Student: The target is a Sel1 repeat family protein from Prevotellaceae: MKNLWRTFFGFSDNGADETFAQALERAKHLLEINNYEDACRVLKYAEKYGNAEGMYQYGWCCWRGTGVVEDAVKAVRLWQKAASMGYQPAIRRCESIKDFIASIQ

The starting binder is an antibody Fv: VH: QVHLVQSGSELKKPGASVKVSCKASGYTFTSIYIKWVRQAPGQGLEWMGWIYTGTGQTAYAQGFTGRFVFSLDTSVDTAFLEISSLKTEDTGIYYCATSTERGSSGSFFSLLWLDVWGRGTLVTVSS VL: QSVLTQPPSASGTPGQSVNISCSGSSSNIGEFNVYWYQQLPGTAPKLLIYRDNERPSGVPDRFSGSKSDTSASLAISGLRSEDEADYYCATLTLSSPVSLFGGGTKLTVL

This is the structural model for those sequences.
């Protein structure tokens, strides 16, 4: 095996049949212990897999610059997409910062 | 390595104008924010605003929306601050600053990571 | 006028520790990362702390940062005479597309 670390902590397509939803639960744990880099290896795929919670969490990583370069525009875009899918925390977040969202247009 | 080279000191009378330059070298002058900061004598730092080199978009802090104009000449990788109708309270050191951290276009958070500063340009306004 | 409030001065003796506070609100410090700048006399500011508590390469680990929802703190341990400088906190705010500086703190090492 080339990289056992990648197998244990990354999103895997090696025939183990891990779903993005399963990988997301591991990424959320990694966020709790401040392992942002490993969490973002999973979270960056949230949009590809249409996972609103993952997009919401990745939006926070972009907003804070944790595991990725700080990017407020990308964070807002991810939150707006998660909100459009009905994810309530993203809806509340977008409402709470609506004036800021208007200012970056 | 990245440098911001600012123009030399200026001595002006009230009512005149001044144009401070900030030339970037050792860095690609596209898709970056150039921040302007004023420091009056014996005072703290004041954020004046920024200009984005990718589009020429500007933002001015409260108190800097009138007589202060940011501009670019991208053919010589230079940002400018022009102050018109100079007043004695415009006396101070004017810094330009930028980030070596390359973020997405339009990221306001890159505006806090200012790891490259010009040496400052002293503008003195006295009658 | 500064929205971020810092004490205008602080002091300590060589080898002591000092904290410099930065008071704001949930709409600035609570929402955005806090940065700290050091300005030595007669020089341009230098980035000292980014993303609340991270140090650029070359900044010694005796400089550290922390924050809560409405305030941030710069801690300097093992004070040295070369730490005598002005210190500024900086962040963003939800109410404006521009950055905020604190009013600055002049640190004297006695």
């Amino acid at each position: 095996m080339k990289n056992l670390w990648r197998t244990f902590f990354g999103f895997s397509d090696n025939g183990a049949d891990e779903t993005f939803a399963q990988a997301l639960e591991r990424a959320k744990h990694l966020l709790e212990i401040n392992n942002y880099e490993d969490a973002c290896r999973v979270l960056k795929y949230a949009e590809k897999y249409g996972n609103a919670e993952g997009m919401y969490q990745y939006g926070w990583c972009c907003w804070r610059g944790t595991g990725v370069v700080e990017d407020a525009v990308k964070a807002v875009r991810l939150w707006q997409k998660a909100a459009s899918m009905g994810y309530q925390p993203a809806i509340r977040r977008c409402e709470s910062i609506k004036d800021f969202i208007a200012s970056i247009q | 390595q990245v440098h911001l080279v600012q123009s030399g000191s200026e001595l002006k009378k009230p009512g005149a104008s001044v144009k401070v330059s900030c030339k970037a070298s050792g860095y690609t002058f596209t898709s970056i924010y150039i921040k302007w900061v004023r420091q009056a004598p014996g005072q703290g730092l004041e954020w004046m605003g920024w200009i984005y080199t990718g589009t020429g978009q500007t933002a001015y802090a409260q108190g800097f929306t009138g007589r202060f104009v940011f501009s670019l000449d991208t053919s010589v990788d230079t940002a400018f601050l022009e102050i018109s109708s100079l007043k004695t309270e415009d006396t101070g050191i004017y810094y330009c600053a930028t980030s070596t951290e390359r973020g997405s276009s339009g990221s306001f958070f890159s505006l806090l990571w200012l790891d490259v500063w010009g040496r400052g340009t002293l503008v003195t306004v006295s009658s | 006028q500064s929205v971020l409030t810092q004490p205008p001065s602080a002091s300590g003796t060589p080898g002591q520790s000092v904290n410099i506070s930065c008071s704001g609100s949930s709409s600035n410090i609570g929402e955005f990362n806090v940065y700290w700048y050091q300005q030595l006399p007669g020089t341009a500011p230098k980035l000292l702390i980014y993303r609340d508590n991270e140090r650029p390469s070359g900044v010694p680990d005796r400089f550290s940062g922390s924050k809560s929802d409405t305030s941030a703190s710069l801690a300097i341990s093992g004070l040295r005479s070369e730490d005598e400088a002005d210190y500024y906190c900086a962040t963003l705010t939800l109410s404006s597309p521009v950055s905020l500086f604190g009013g600055g703190t002049k640190l004297t090492v006695l």

Where do they meet?

Tutor: Numbering runs sequentially along each chain, and binder residues are marked heavy or light. The target offers a hydrophobic patch, W63, I97, F100 and I104, covered by light F32, light L94, heavy F108 and heavy F109. Nearby, its acidic E70 and D71 take hydrogen bonds from the antibody. All structures and binding effects here are a model's best guesses, not measurements.

Student: Does light E31->Y make a better or a worse binder?

Tutor: A far worse one, by prediction. This CDR-L1 glutamate forms a salt bridge with target R93 and a backbone hydrogen bond to W63. The mutant has no reliable pose, but losing the charge is a plausible cause.

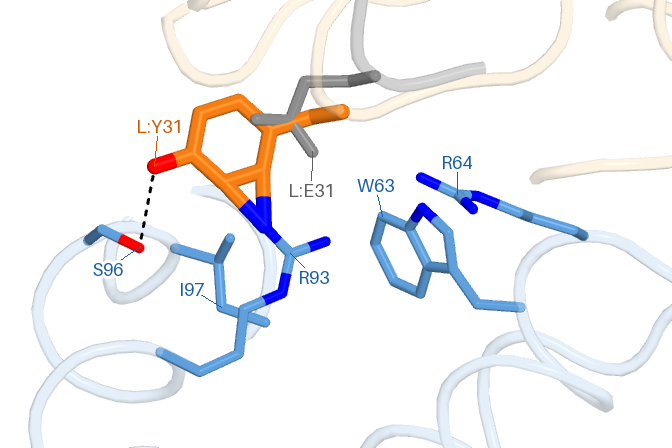
Light E31->Y, old side chain gray and new orange, with target W63, R64 and R93 in blue. Each close-up shows one of several predicted models, with close polar atoms joined by dashes; only those that persist from model to model count as bonds in the text.

Student: Does light L94->I compromise recognition of the target?

Tutor: Yes, predicted recognition is worse. In CDR-L3, the leucine rests against target W63, I97 and F100. Isoleucine is similarly greasy but branches nearer the backbone, so shape may matter, though its placement is uncertain.

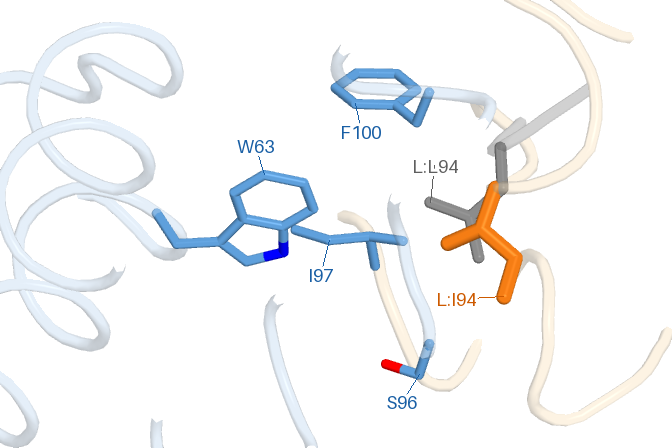
Light L94->I beside target W63, I97 and F100.

Student: Is the mutant with heavy S104->H, light E31->Q and light F32->M worse at binding than the baseline?

Tutor: Yes, it is predicted to be far worse, with no dependable pose. The mutations replace a hydrogen-bond partner of target D71, the charge facing R93 and a ring against W63 and F100. Any could contribute.

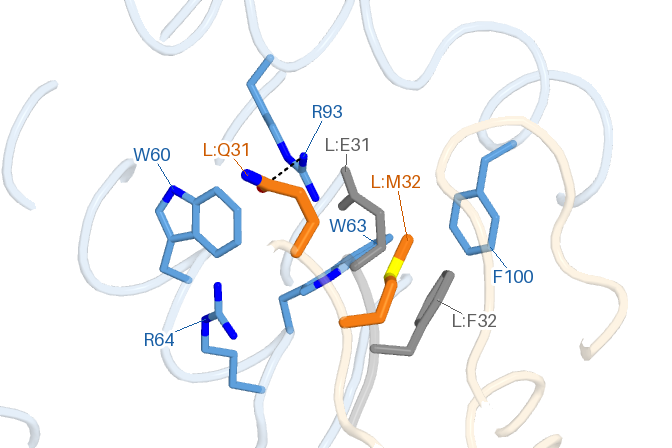
Light E31->Q and light F32->M near target W63, R93 and F100.

Student: Are heavy F108->L, light N33->D and light R51->Q tolerated without loss of affinity?

Tutor: No, predicted affinity drops sharply, and the pose is unresolved. Heavy F108 normally covers target F100 and I104. Light N33 hydrogen-bonds to target E70 and the R64 backbone, while light R51 lies against E70. Adding an acid and removing a positive charge there may repel that glutamate.

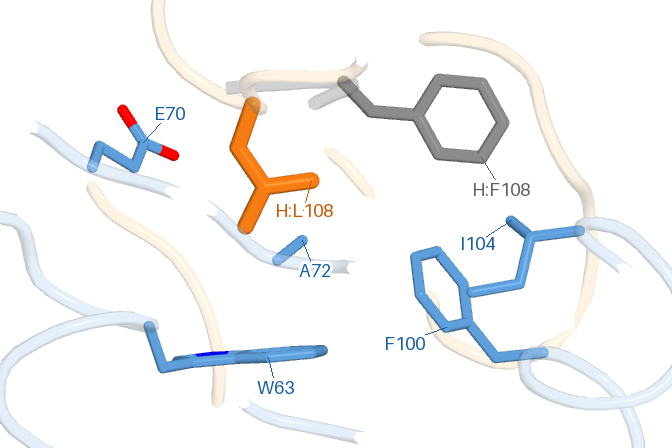
Heavy F108->L with target W63, F100 and I104.

Student: Do heavy S104->H, light Y35->S and light R51->S make a better or a worse binder?

Tutor: A worse one, as modelled. The original residues hydrogen-bond to target D71, hydrogen-bond to E70 and lean on E70, respectively. Serines may be too short to reach E70, but the new contacts cannot be trusted.

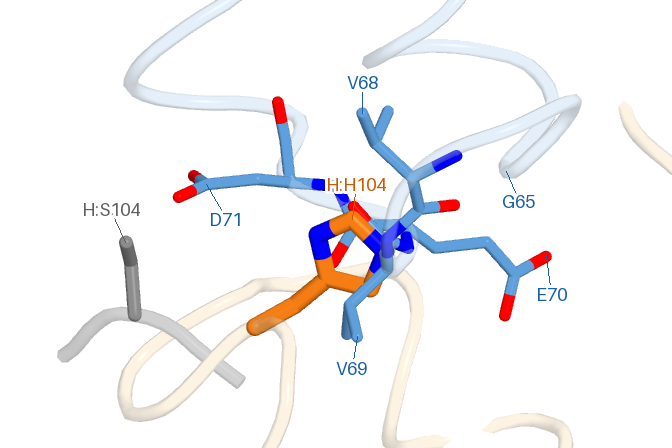
Heavy S104->H laid onto the earlier pose, near target V69, E70 and D71.

Student: Do heavy S107->G, F108->Y and W113->Y compromise recognition?

Tutor: No, predicted recognition improves, and this CDR-H3 mutant becomes the baseline. Glycine gives up serine's contact with target D71 and its hydrogen bond to the E70 backbone. Heavy Y108 keeps a ring on target F100 and I104, and heavy position 113 has no lasting contact either way. The loop may settle more easily, but no single mutation can be credited.

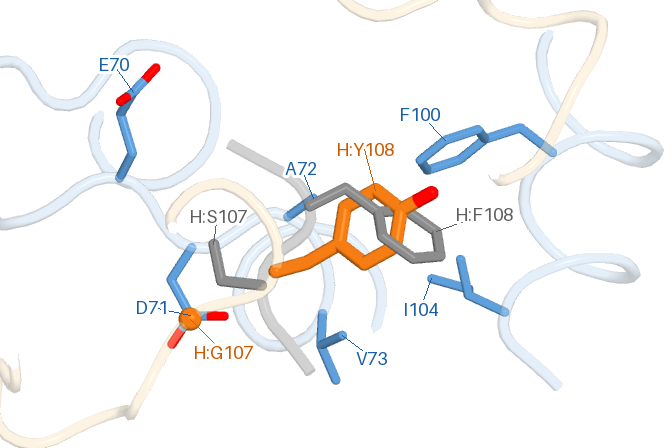
Heavy F108->Y and S107->G with target E70, D71, F100 and I104.

Student: Is the heavy L111->T mutant worse at binding than that baseline?

Tutor: No, it is predicted to be better, and it is carried forward. The leucine has no consistent contact, whereas threonine grazes target E70, and heavy F109 gains packing against target I104. A smaller, polar residue may suit CDR-H3 near this acidic loop.

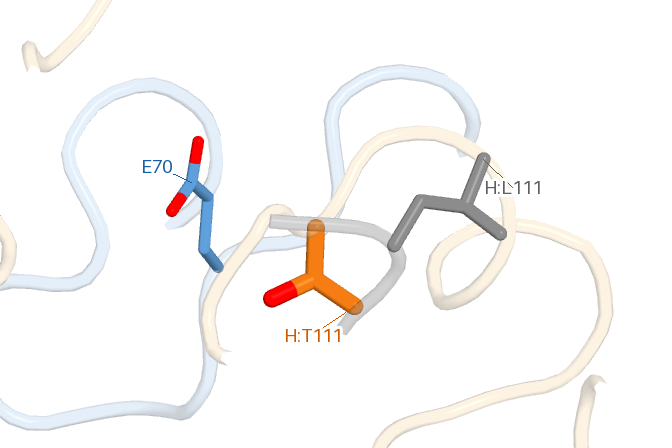
Heavy L111->T near target E70, with the old binder laid onto the new pose.

Student: Is heavy L112->R tolerated without loss of affinity?

Tutor: No, a large loss is expected. Where leucine makes no regular contact, arginine lies against target E70 and forms a salt bridge. That looks favorable, so the contacts do not explain the result.

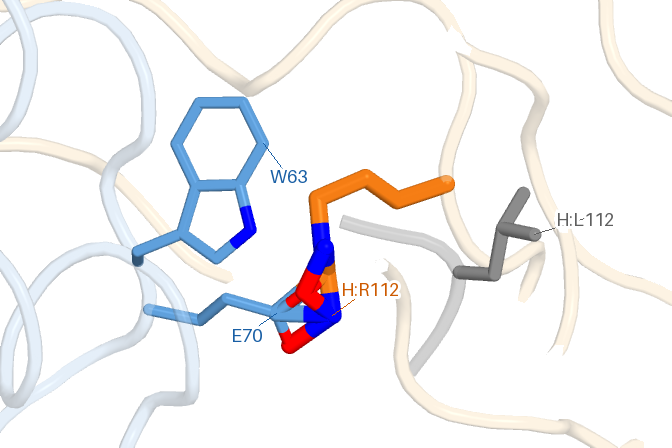
Heavy L112->R with target W63 and E70.

Student: Is the binder better or worse with heavy G54->E, G103->S and L112->R?

Tutor: Far worse, by prediction. Heavy E54, in CDR-H2, stays off the target, heavy S103 brushes target V69 and E70 instead of V69 and D71, and the arginine again pairs with E70. Light G30 gains a backbone hydrogen bond to target R64, but light F32 loses target F100 and light R51 loses target G65. That lost packing may outweigh the gains.

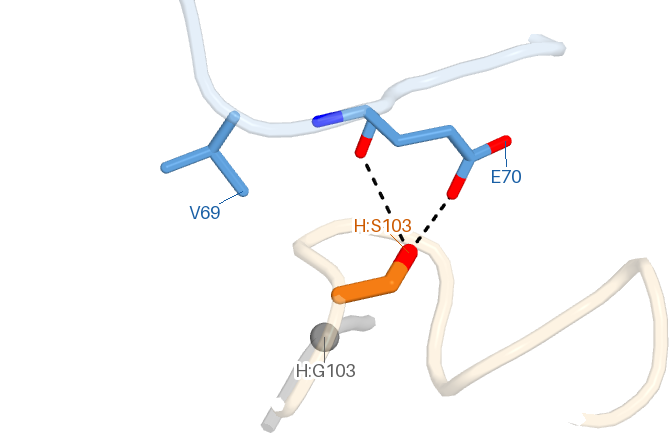
Heavy G103->S near target V69 and E70, with the old binder laid onto the new pose.

Student: Do heavy F109->W, light E31->G and light F32->Y compromise recognition?

Tutor: Yes, severely in the prediction, which finds no clear pose. Glycine cannot keep the salt bridge to target R93. The larger aromatics might also crowd heavy F109's place on target V73 and I104, or light F32's on target W63 and F100.

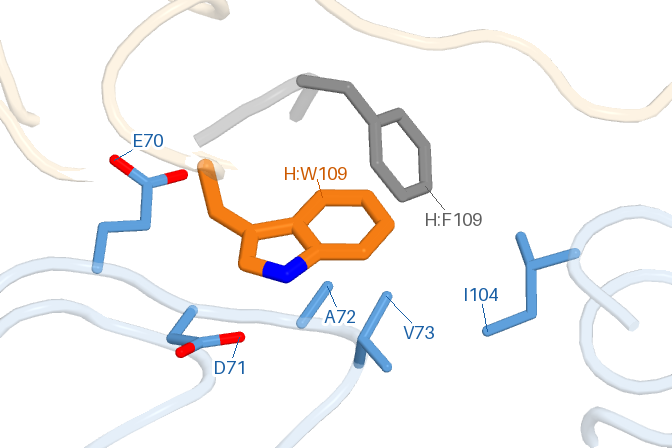
Heavy F109->W laid onto the earlier pose, near target V73 and I104.

Student: Is the mutant with heavy G103->L, heavy G107->R and light N33->Q worse than the baseline?

Tutor: Yes, computed binding is far worse. Leucine turns a glancing contact with target V69 into packing, while arginine, like the glycine before it, finds no steady partner. Light Q33 rests on target R64 and keeps the bond to its backbone, but loses the one to E70, which may be the cost.

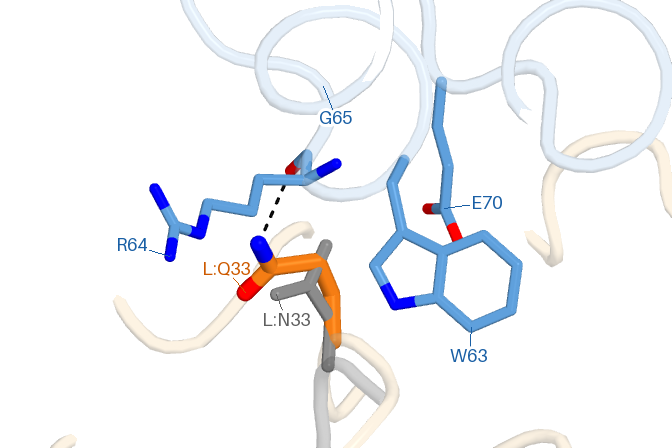
Light N33->Q with target R64 and E70.

Student: Are heavy G54->E, E101->G and L112->R tolerated without loss of affinity?

Tutor: Yes, predicted affinity even improves, making this the baseline. Heavy G101 only skims target V69, where glutamate packed, and the other two positions make no stable contact. The pose shifts: heavy Y33 packs against and hydrogen-bonds to target D71, and heavy W50 meets target V73. Heavy F109 leaves target V73 and I104, and light E31 loses its backbone bond to target W63.

Removing an acid near target E70 and D71 may permit the shift, but that mutation never appears alone.

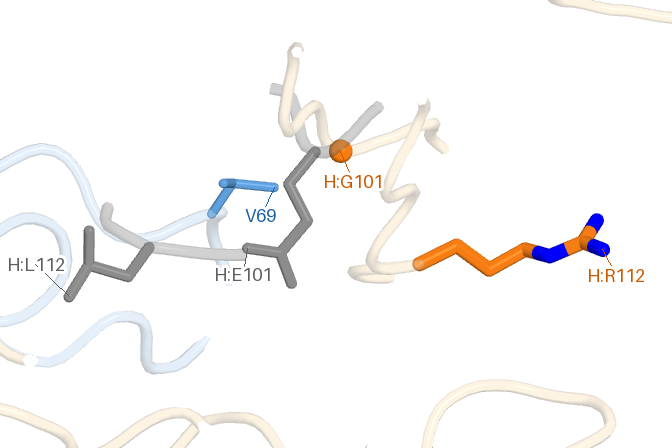
Heavy E101->G and L112->R near target V69, with the old binder laid onto the new pose.

Student: Do heavy Y108->F, light Y35->Q and light T93->D make a better or a worse binder?

Tutor: A much worse one is predicted, without a trustworthy pose. In this baseline, heavy Y108 rests on target R41, light Y35 packs against and hydrogen-bonds to target E70, and light T93 just reaches target F100. Disturbing the hold on E70 or putting an acid near F100 could each hurt.

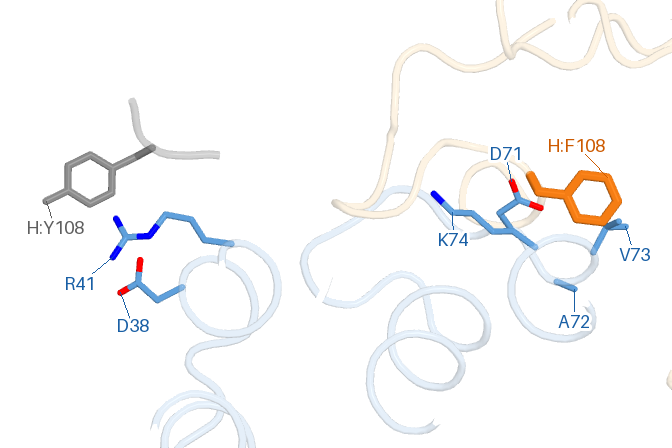
Heavy Y108->F laid onto the earlier pose, near target D38 and R41.

Student: Do heavy Y33->Q, heavy F109->V and light S95->G compromise recognition?

Tutor: Yes, modelled recognition suffers greatly, and the new contacts are uncertain. The rings against target D71 and V68 both disappear, which probably matters more than light S95's faint contact with target S103.

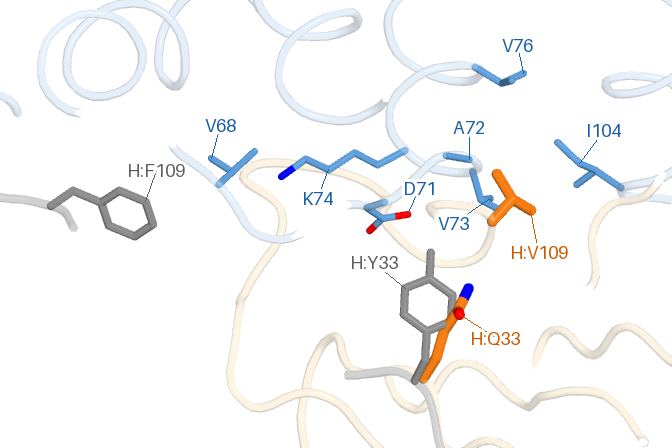
Heavy F109->V and Y33->Q laid onto the earlier pose, near target V68 and D71.

Student: Is the mutant with heavy F109->T, light F32->A and light R51->Y worse than the baseline?

Tutor: Yes, expected binding is far worse, and no convincing pose emerges. Small residues would cover target V68, W63 and F100 less fully, and tyrosine in CDR-L2 may not reproduce arginine's hydrogen bond to the target's G65 backbone.

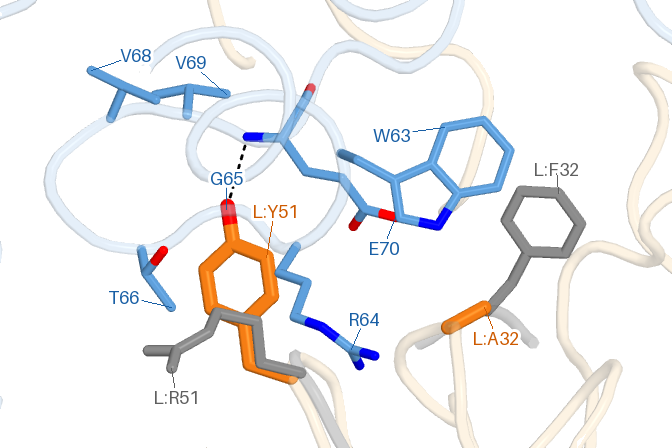
Light R51->Y and light F32->A near target W63, G65 and E70.

Student: Are heavy Y33->T, heavy T58->I and light Y35->H tolerated without loss of affinity?

Tutor: No, computed affinity falls steeply, and the pose changes. Neither tyrosine's replacement holds a contact, so their bonds and packing with target D71 and E70 vanish, plausibly through shorter reach. Heavy position 58 has no steady contact before or after.

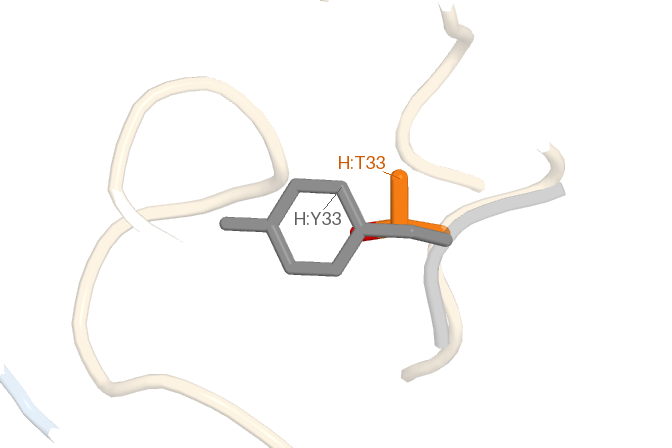
Heavy Y33->T, with the old binder laid onto the new pose.

Student: Which design is best overall?

Tutor: The one carrying heavy G54->E, E101->G, S107->G, F108->Y, L111->T, L112->R and W113->Y, with the light chain unchanged. It has a confidently modelled interface and is predicted to bind far better than the start: VH: QVHLVQSGSELKKPGASVKVSCKASGYTFTSIYIKWVRQAPGQGLEWMGWIYTETGQTAYAQGFTGRFVFSLDTSVDTAFLEISSLKTEDTGIYYCATSTGRGSSGGYFSTRYLDVWGRGTLVTVSS VL: QSVLTQPPSASGTPGQSVNISCSGSSSNIGEFNVYWYQQLPGTAPKLLIYRDNERPSGVPDRFSGSKSDTSASLAISGLRSEDEADYYCATLTLSSPVSLFGGGTKLTVL

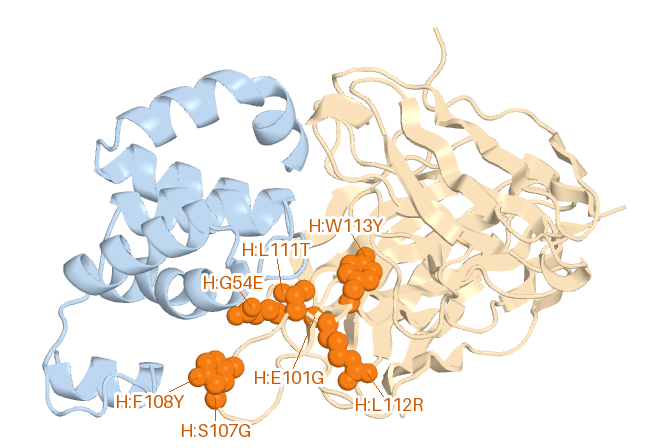
The final complex, target pale blue and binder pale orange, with side chains that differ from the start as orange spheres.

Student: What does this target want from a binder?

Tutor: The predictions favor an acid at light 31 facing target R93, and leucine at light 94 against target W63. Single mutations support both. Less directly, they favor phenylalanine at light 32 over target W63 and F100, the hydrogen-bond donors light N33 and Y35 around target E70, and light R51 at the target's G65 backbone.

On the heavy chain, they favor aromatics: heavy Y33, W50, Y108 and F109 meet target D71, V73, R41 and V68, respectively. A small polar residue suits heavy 111, where threonine ends up hydrogen-bonding to the backbone of target G67 and V68 and, through its own backbone, to E37.

They argue against shrinking the contact rings, disturbing the donors around target E70, or trusting an added salt bridge by itself. The predicted gains come from designs that mainly reshape CDR-H3 and leave the light chain's contact residues intact.